# Side-chain substitutions in a minibinder against late control gene D protein

The target is late control gene D protein (GPD) from Hyphomicrobiales.

Target sequence, possibly a single domain: MKLARYDFTVVRGNNRPITFRFKTGAVGAAEPLDLSGGEIVLTLVSRLGLLRKSTGDADGLTVIPSAGALTWQPTLAESRAIPEGRLSTYEIEWRRPDGSQFTLLRGAITGVGGLADD

Starting binder sequence: SEELERALQEAGRRYERGLRELQAKLDALRRELRRAERQGPSAERDAEIRRLRARKQEYRQELQQLAFSLDRVIAFNLDNGRPEIYVQ

Computed backbone of the complex, before any changes:
């Protein structure tokens, strides 16, 4: 498996969920990656701090393993904590029951739409 | 089906492009506001600041409306590393 990189935006002050779907296989025959077992961790880092979410904590990061789907729903406070601009990075890591770990996705997060500017 | 999947991917790309374009407009307005705020006091300066703030609020409203219009689904095939952006 290849480490995927994806940069995306978060609208500050908005708690819309973001879903990541992971697949494997040849083009035209790709199937969902079975995410069963272990724990998936989202870590977001900016100059303002660190946010960590885990599928083990029932706190806005959920997984549908057979669909290969991971959904992050930030709280309003969490979305506002992302600085405006391309100033944040994130990683999504799968910690498997056999002790292996795998970074599924990493990239930059751009915060958009500053609410406090006025 | 493949046609539905392609249509959702195209919609996802348009959504992401729209967010980036609105943010770029907001960044440009912030720069214009900083320049206007550094001018010496005048009625013309104050009017320009009010106009720029109103336009900034319009772009913020457009940004929120776009952000509420759909949920993103971002798909990755880990064997080839290509992201595919969907909506809904």
């Amino acid at each position: 498996m290849k480490l995927a990189r994806y940069d995306f935006t978060v609208v500050r002050g908005n708690n819309r969920p973001i879903t990541f779907r992971f697949k494997t296989g040849a083009v035209g025959a790709a199937e969902p990656l079975d995410l069963s077992g272990g724990e998936i961790v989202l870590t977001l880092v900016s100059r303002l701090g660190l946010l960590r979410k885990s599928t083990g904590d029932a706190d806005g990061l959920t997984v549908i393993p057979s669909a290969g789907a991971l959904t992050w729903q930030p709280t309003l406070a969490e979305s506002r904590a992302i600085p405006e601009g391309r100033l944040s990075t994130y990683e999504i890591e799968w910690r498997r029951p056999d002790g292996s770990q795998f970074t599924l996705l990493r990239g930059a997060i751009t915060g958009v739409g500053g609410l406090a500017d006025d | 089906s493949e046609e539905l999947e392609r249509a959702l991917q195209e919609a996802g790309r348009r959504y992401e492009r729209g967010l980036r374009e609105l943010q770029a407009k907001l960044d440009a307005l912030r720069r214009e506001l900083r320049r206007a705020e550094r001018q010496g006091p005048s009625a013309e300066r104050d009017a320009e600041i009010r106009r720029l703030r109103a336009r900034k609020q319009e772009y913020r409203q457009e940004l929120q409306q776009l952000a509420f219009s759909l949920d993103r689904v971002i798909a990755f095939n880990l064997d080839n590393g290509r992201p595919e952006i969907y909506v809904q």

However plausible they look, all structures and binding effects here are computed, not measured.

1. With E16Q, predicted affinity falls below that of the starting design, which remains the incumbent. E16, in the binder's first helix, hydrogen-bonds to target Y6. A neutral amide may be a poorer partner for that hydroxyl, but the candidate cannot be placed reliably enough to tell.

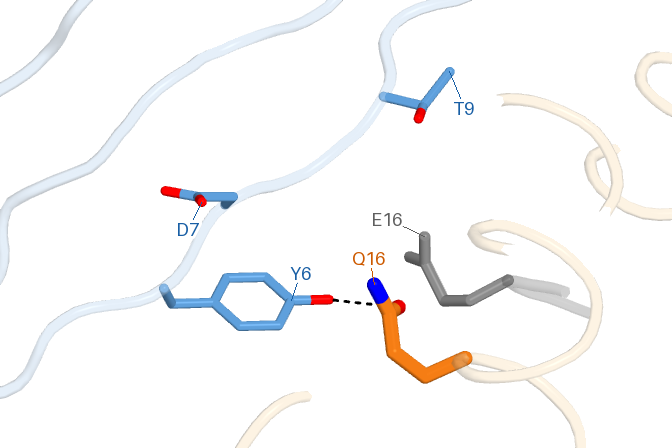
E16Q near target Y6, D7 and T9, with the old side chain gray, the new one orange and target residues blue. Only one of the repeated predictions is pictured each time, with dashes for its possible hydrogen bonds; a bond that most other predictions lack is treated as absent in the text.

2. D71Q+L78M leaves computed binding about level, and neither substitution is kept. Binder position 71 loses its salt bridge to target R16, while the methionine at loop position 78 retains target M1 and F22 and also reaches L104. The loss and gain may cancel, or both may matter little.

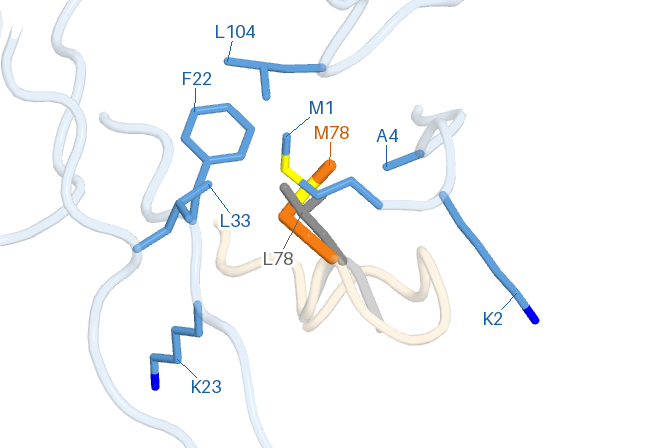
L78M among target M1, K2, F22, K23 and L104.

3. L63M+R72I is expected to be a stronger binder and becomes the incumbent. In the binder's first strand, R72 hydrogen-bonds to target T9. I72 instead lies against target Y6 and F20 and pairs its backbone with T19 and R21, taking over the role of binder I74. The strand apparently slides by two residues, perhaps because isoleucine suits both a sheet and these aromatic neighbors. In the second helix, position 63 trades target V11 for G113 while keeping V112. Neither substitution can be credited alone.

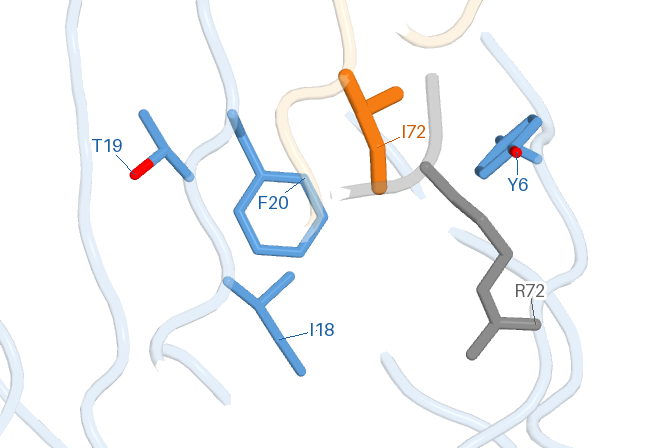
R72I with target Y6, I18, T19 and F20, the old binder overlaid on the new pose.

4. Predicted affinity rises sharply with E84R, which is carried forward. The glutamate, in the binder's second strand, has no lasting target contact, whereas arginine rests against target V27. Its long hydrocarbon stem probably supplies the reach and nonpolar surface to cover this loop residue.

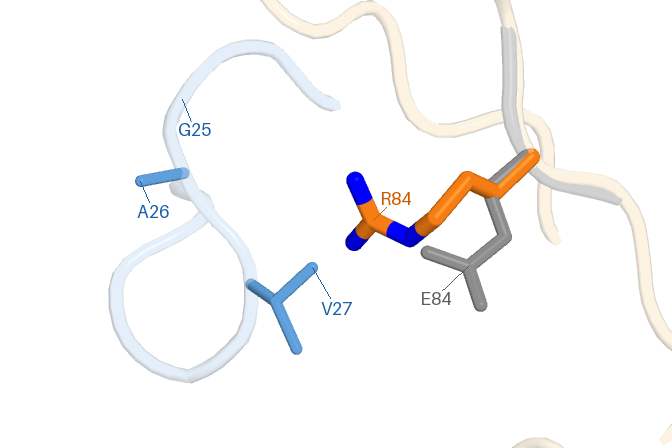
Binder E84R beside target G25, A26 and V27.

5. Computed binding goes down with N77H, so asparagine stays. N77, in the first strand, only grazes target G25; histidine hydrogen-bonds to that backbone and meets A26. Elsewhere, however, binder Q64, I74 and F76 lose contacts with target R12, F20 and M1, respectively. These losses may outweigh the gains here and along the first helix.

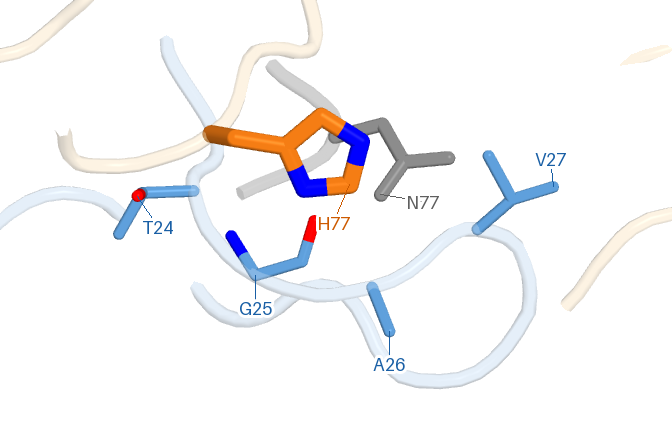
N77H alongside target T24, G25, A26 and V27.

6. A67W+I72Y is expected to be a much weaker binder and is set aside. Tryptophan extends the contacts of loop position 67 from target V11 to V10, N14 and I18. Tyrosine sits against target F8 and I18 instead of Y6 and F20, and backbone pairing with target R21 and P17 is lost as the binder shifts. The added bulk seems to disturb the strand's alignment, though either substitution could be responsible.

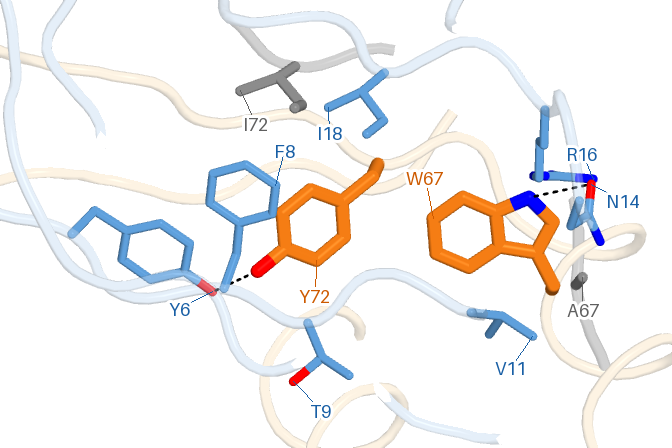
A67W+I72Y with target Y6, F8, V11, N14 and I18, the old binder overlaid on the new pose.

7. Predicted affinity falls with K56I, and the incumbent stands. K56, in the second helix, just brushes target A116, and isoleucine finds no steady partner. So small a contact change explains little, although β-branched side chains generally suit helices poorly.

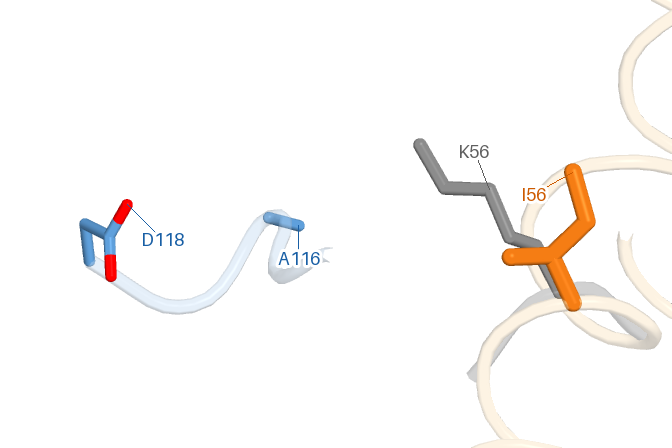
K56I near target A116 and D118.

8. For A67T+I72K, computed binding goes down steeply, and both are discarded. In the incumbent, A67 nestles against target V11 and I72 against Y6 and F20; the candidate has no dependable bound arrangement. Lysine would bring a charge onto an aromatic patch and threonine might crowd the loop, but their effects cannot be separated.

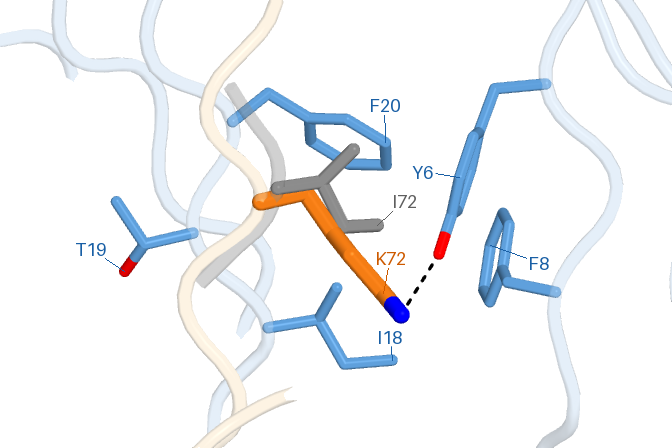
I72K with target Y6, F8, I18 and F20.

9. Computed binding goes up with L26I+L78P, making this candidate the incumbent. Position 26, in the first helix, loosens its contact with target G113. Proline settles against target G25, which leucine only skims, and binder R82 gains contact with target K2. Proline may stiffen the loop in a useful shape, but its contribution is not isolated.

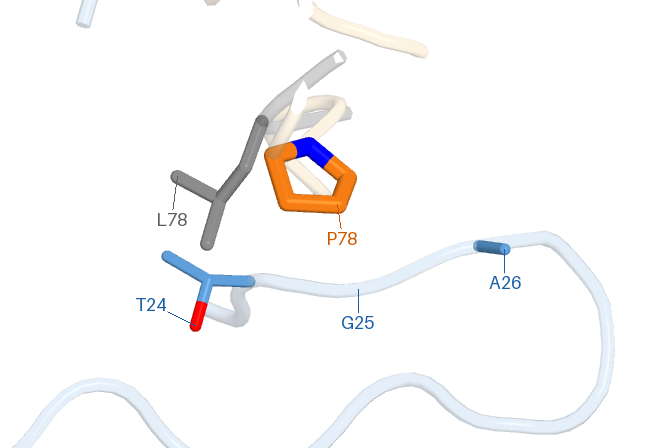
L78P next to target T24, G25 and A26.

10. With S69T+R84K, predicted affinity falls a long way, and the pair is dropped. Serine and threonine at loop position 69 both touch target P17. The incumbent's R84 covers target V27 and hydrogen-bonds to the G25 backbone, whereas lysine loses that bond and scarcely reaches V27. Binder E2 also leaves V27. This suggests that positive charge cannot stand in for arginine's shape, although S69T may share the cost.

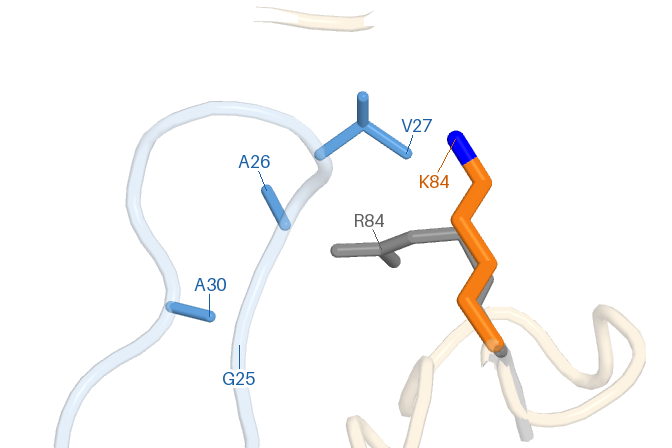
R84K with target G25, A26, V27 and A30.

11. K56M makes little difference to predicted affinity, so lysine is retained. In this incumbent, K56 forms a salt bridge with target D118; methionine leans on target L115 instead. The charge therefore looks dispensable, and the contrast with K56I, made in an earlier background, hints that a long, unbranched side chain fits better here.

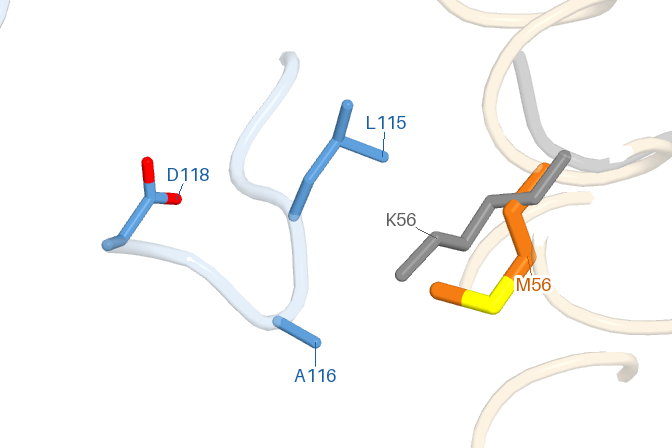
K56M beside target L115, A116 and D118.

12. Q64S+I74Q is expected to be a far weaker binder and is not adopted. In the incumbent, Q64 reaches from the second helix to hydrogen-bond with the target R12 backbone, and I74 sits among target F20, F22 and L105. The candidate's placement is uncertain. Serine may be too short for that bond, glutamine too polar for that pocket, or both.

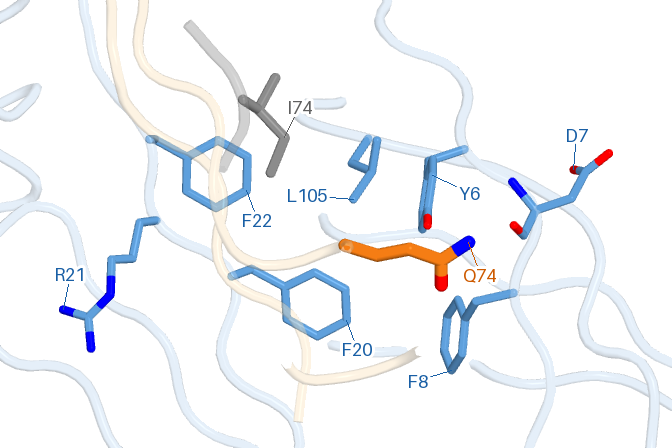
I74Q with target Y6, F20, F22 and L105, the candidate overlaid on the earlier design's pose.

13. Computed binding holds roughly steady with R30K, and the incumbent is unchanged. R30, in the first helix, forms salt bridges with target E84 and D118. Lysine keeps the former while binder R60 picks up the latter, so nearby positive residues seem able to share these acidic partners.

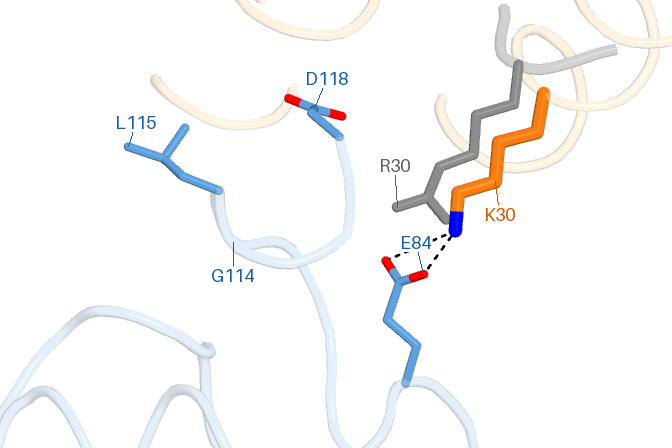
R30K near target E84, G114, L115 and D118.

14. Predicted affinity falls with R84Q, leaving arginine in place. Glutamine makes only glancing contact with target V27 and lacks the hydrogen bond to the G25 backbone. This single substitution supports the inference that arginine's length and guanidinium group together hold the target loop.

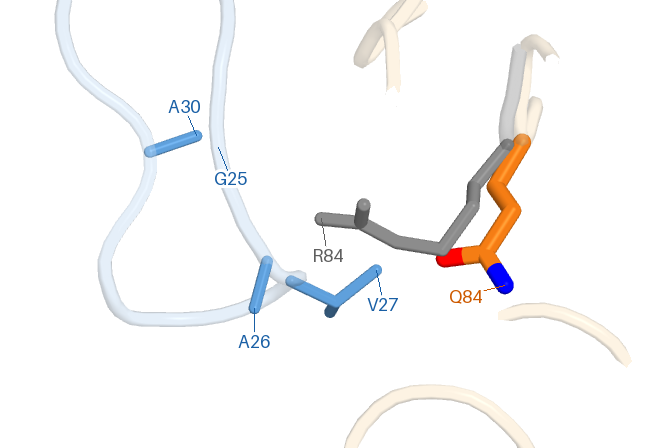
R84Q with target G25, A26, V27 and A30.

15. A67E sends computed binding far down and is rejected. Glutamate still touches target V11, but alanine's backbone hydrogen bond to target R16 disappears, as do the contacts of binder Q64 with target R12 and binder S69 with target P17. A larger, charged residue probably keeps this loop from seating closely.

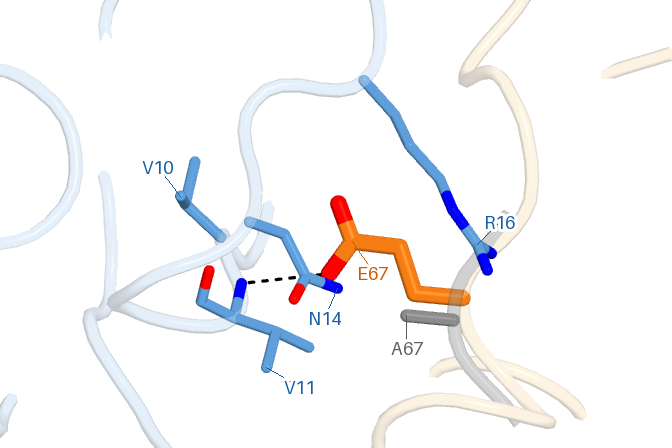
A67E among target V10, V11, N14 and R16.

16. The I74Y candidate is expected to be a much weaker binder, so isoleucine remains. Tyrosine preserves backbone pairing with target R21 and K23 and contact with F22, but gives up F20 and L105 for A4. The pocket appears to prefer a compact aliphatic group to a long ring with a polar tip.

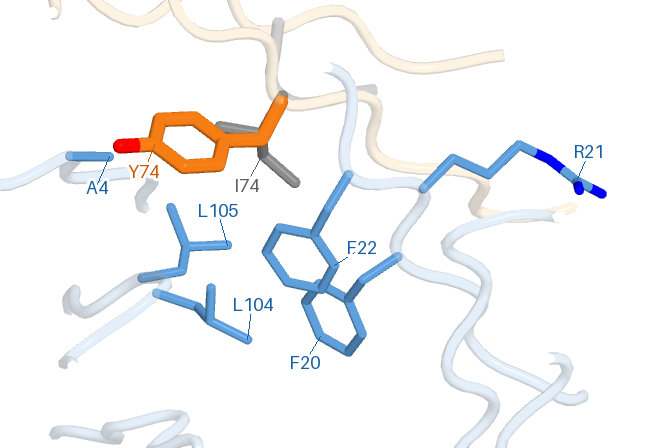
I74Y with target A4, F20, F22 and L105.

17. With Q23M+R60G, predicted affinity falls sharply, and neither is kept. Methionine stays against target V112 and adds T110, but cannot make binder Q23's hydrogen bonds to target E84 and the G113 backbone. Glycine removes binder R60's contacts with target G113, G114 and L115 and may also loosen the second helix. Either loss could account for the result.

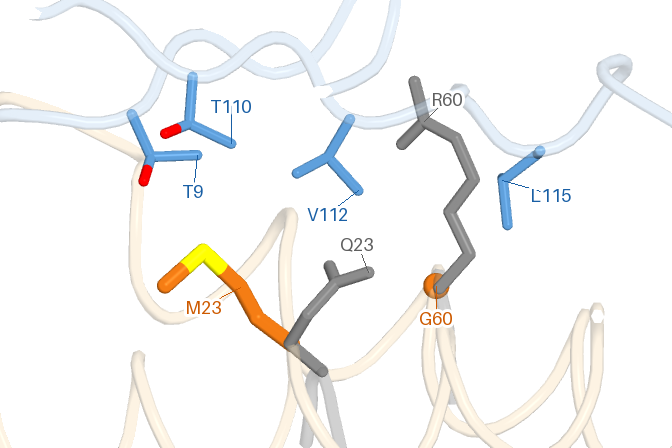
Q23M+R60G with target T9, T110, V112 and L115, the old binder overlaid on the new pose.

The best design overall is candidate 9, which carries L26I+L63M+R72I+L78P+E84R and is expected to be a far stronger binder than the start.

Final sequence: SEELERALQEAGRRYERGLRELQAKIDALRRELRRAERQGPSAERDAEIRRLRARKQEYRQEMQQLAFSLDIVIAFNPDNGRPRIYVQ

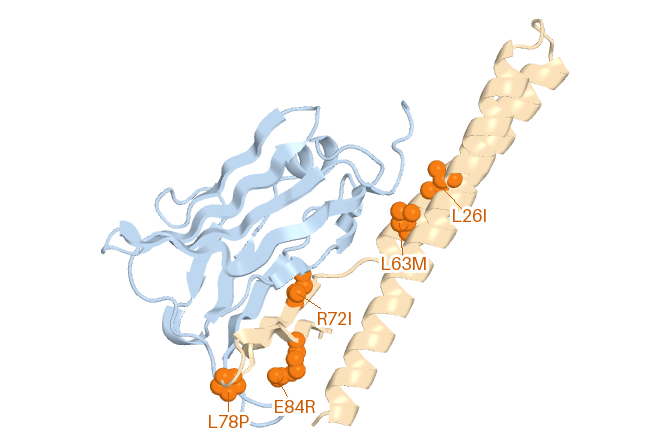
The final complex, with the target pale blue, the binder pale orange and side chains that differ from the start as orange spheres.

The predictions favor a binder whose first strand pairs with the target backbone from P17 to G25. Branched hydrophobic side chains anchor it, with binder I72 against target Y6 and F20 and binder I74 among target F20, F22 and L105. They also favor a small alanine at binder position 67, beside target V11, and arginine at position 84 to reach target G25 and V27.

On the binder's helices, the favored design keeps E16, Q23, R60 and Q64 as hydrogen-bonding partners, although only E16 is tested alone. Its I26, M63 and P78 are likewise supported only as members of pairs. Position 30 tolerates lysine, and position 56 tolerates methionine.

The predictions argue against bulk or charge at binder position 67, tyrosine or strongly polar residues at 72 and 74, shorter side chains at 84, histidine at 77 and isoleucine at 56. Extra local contacts appear to be worth little when they disturb the paired strand.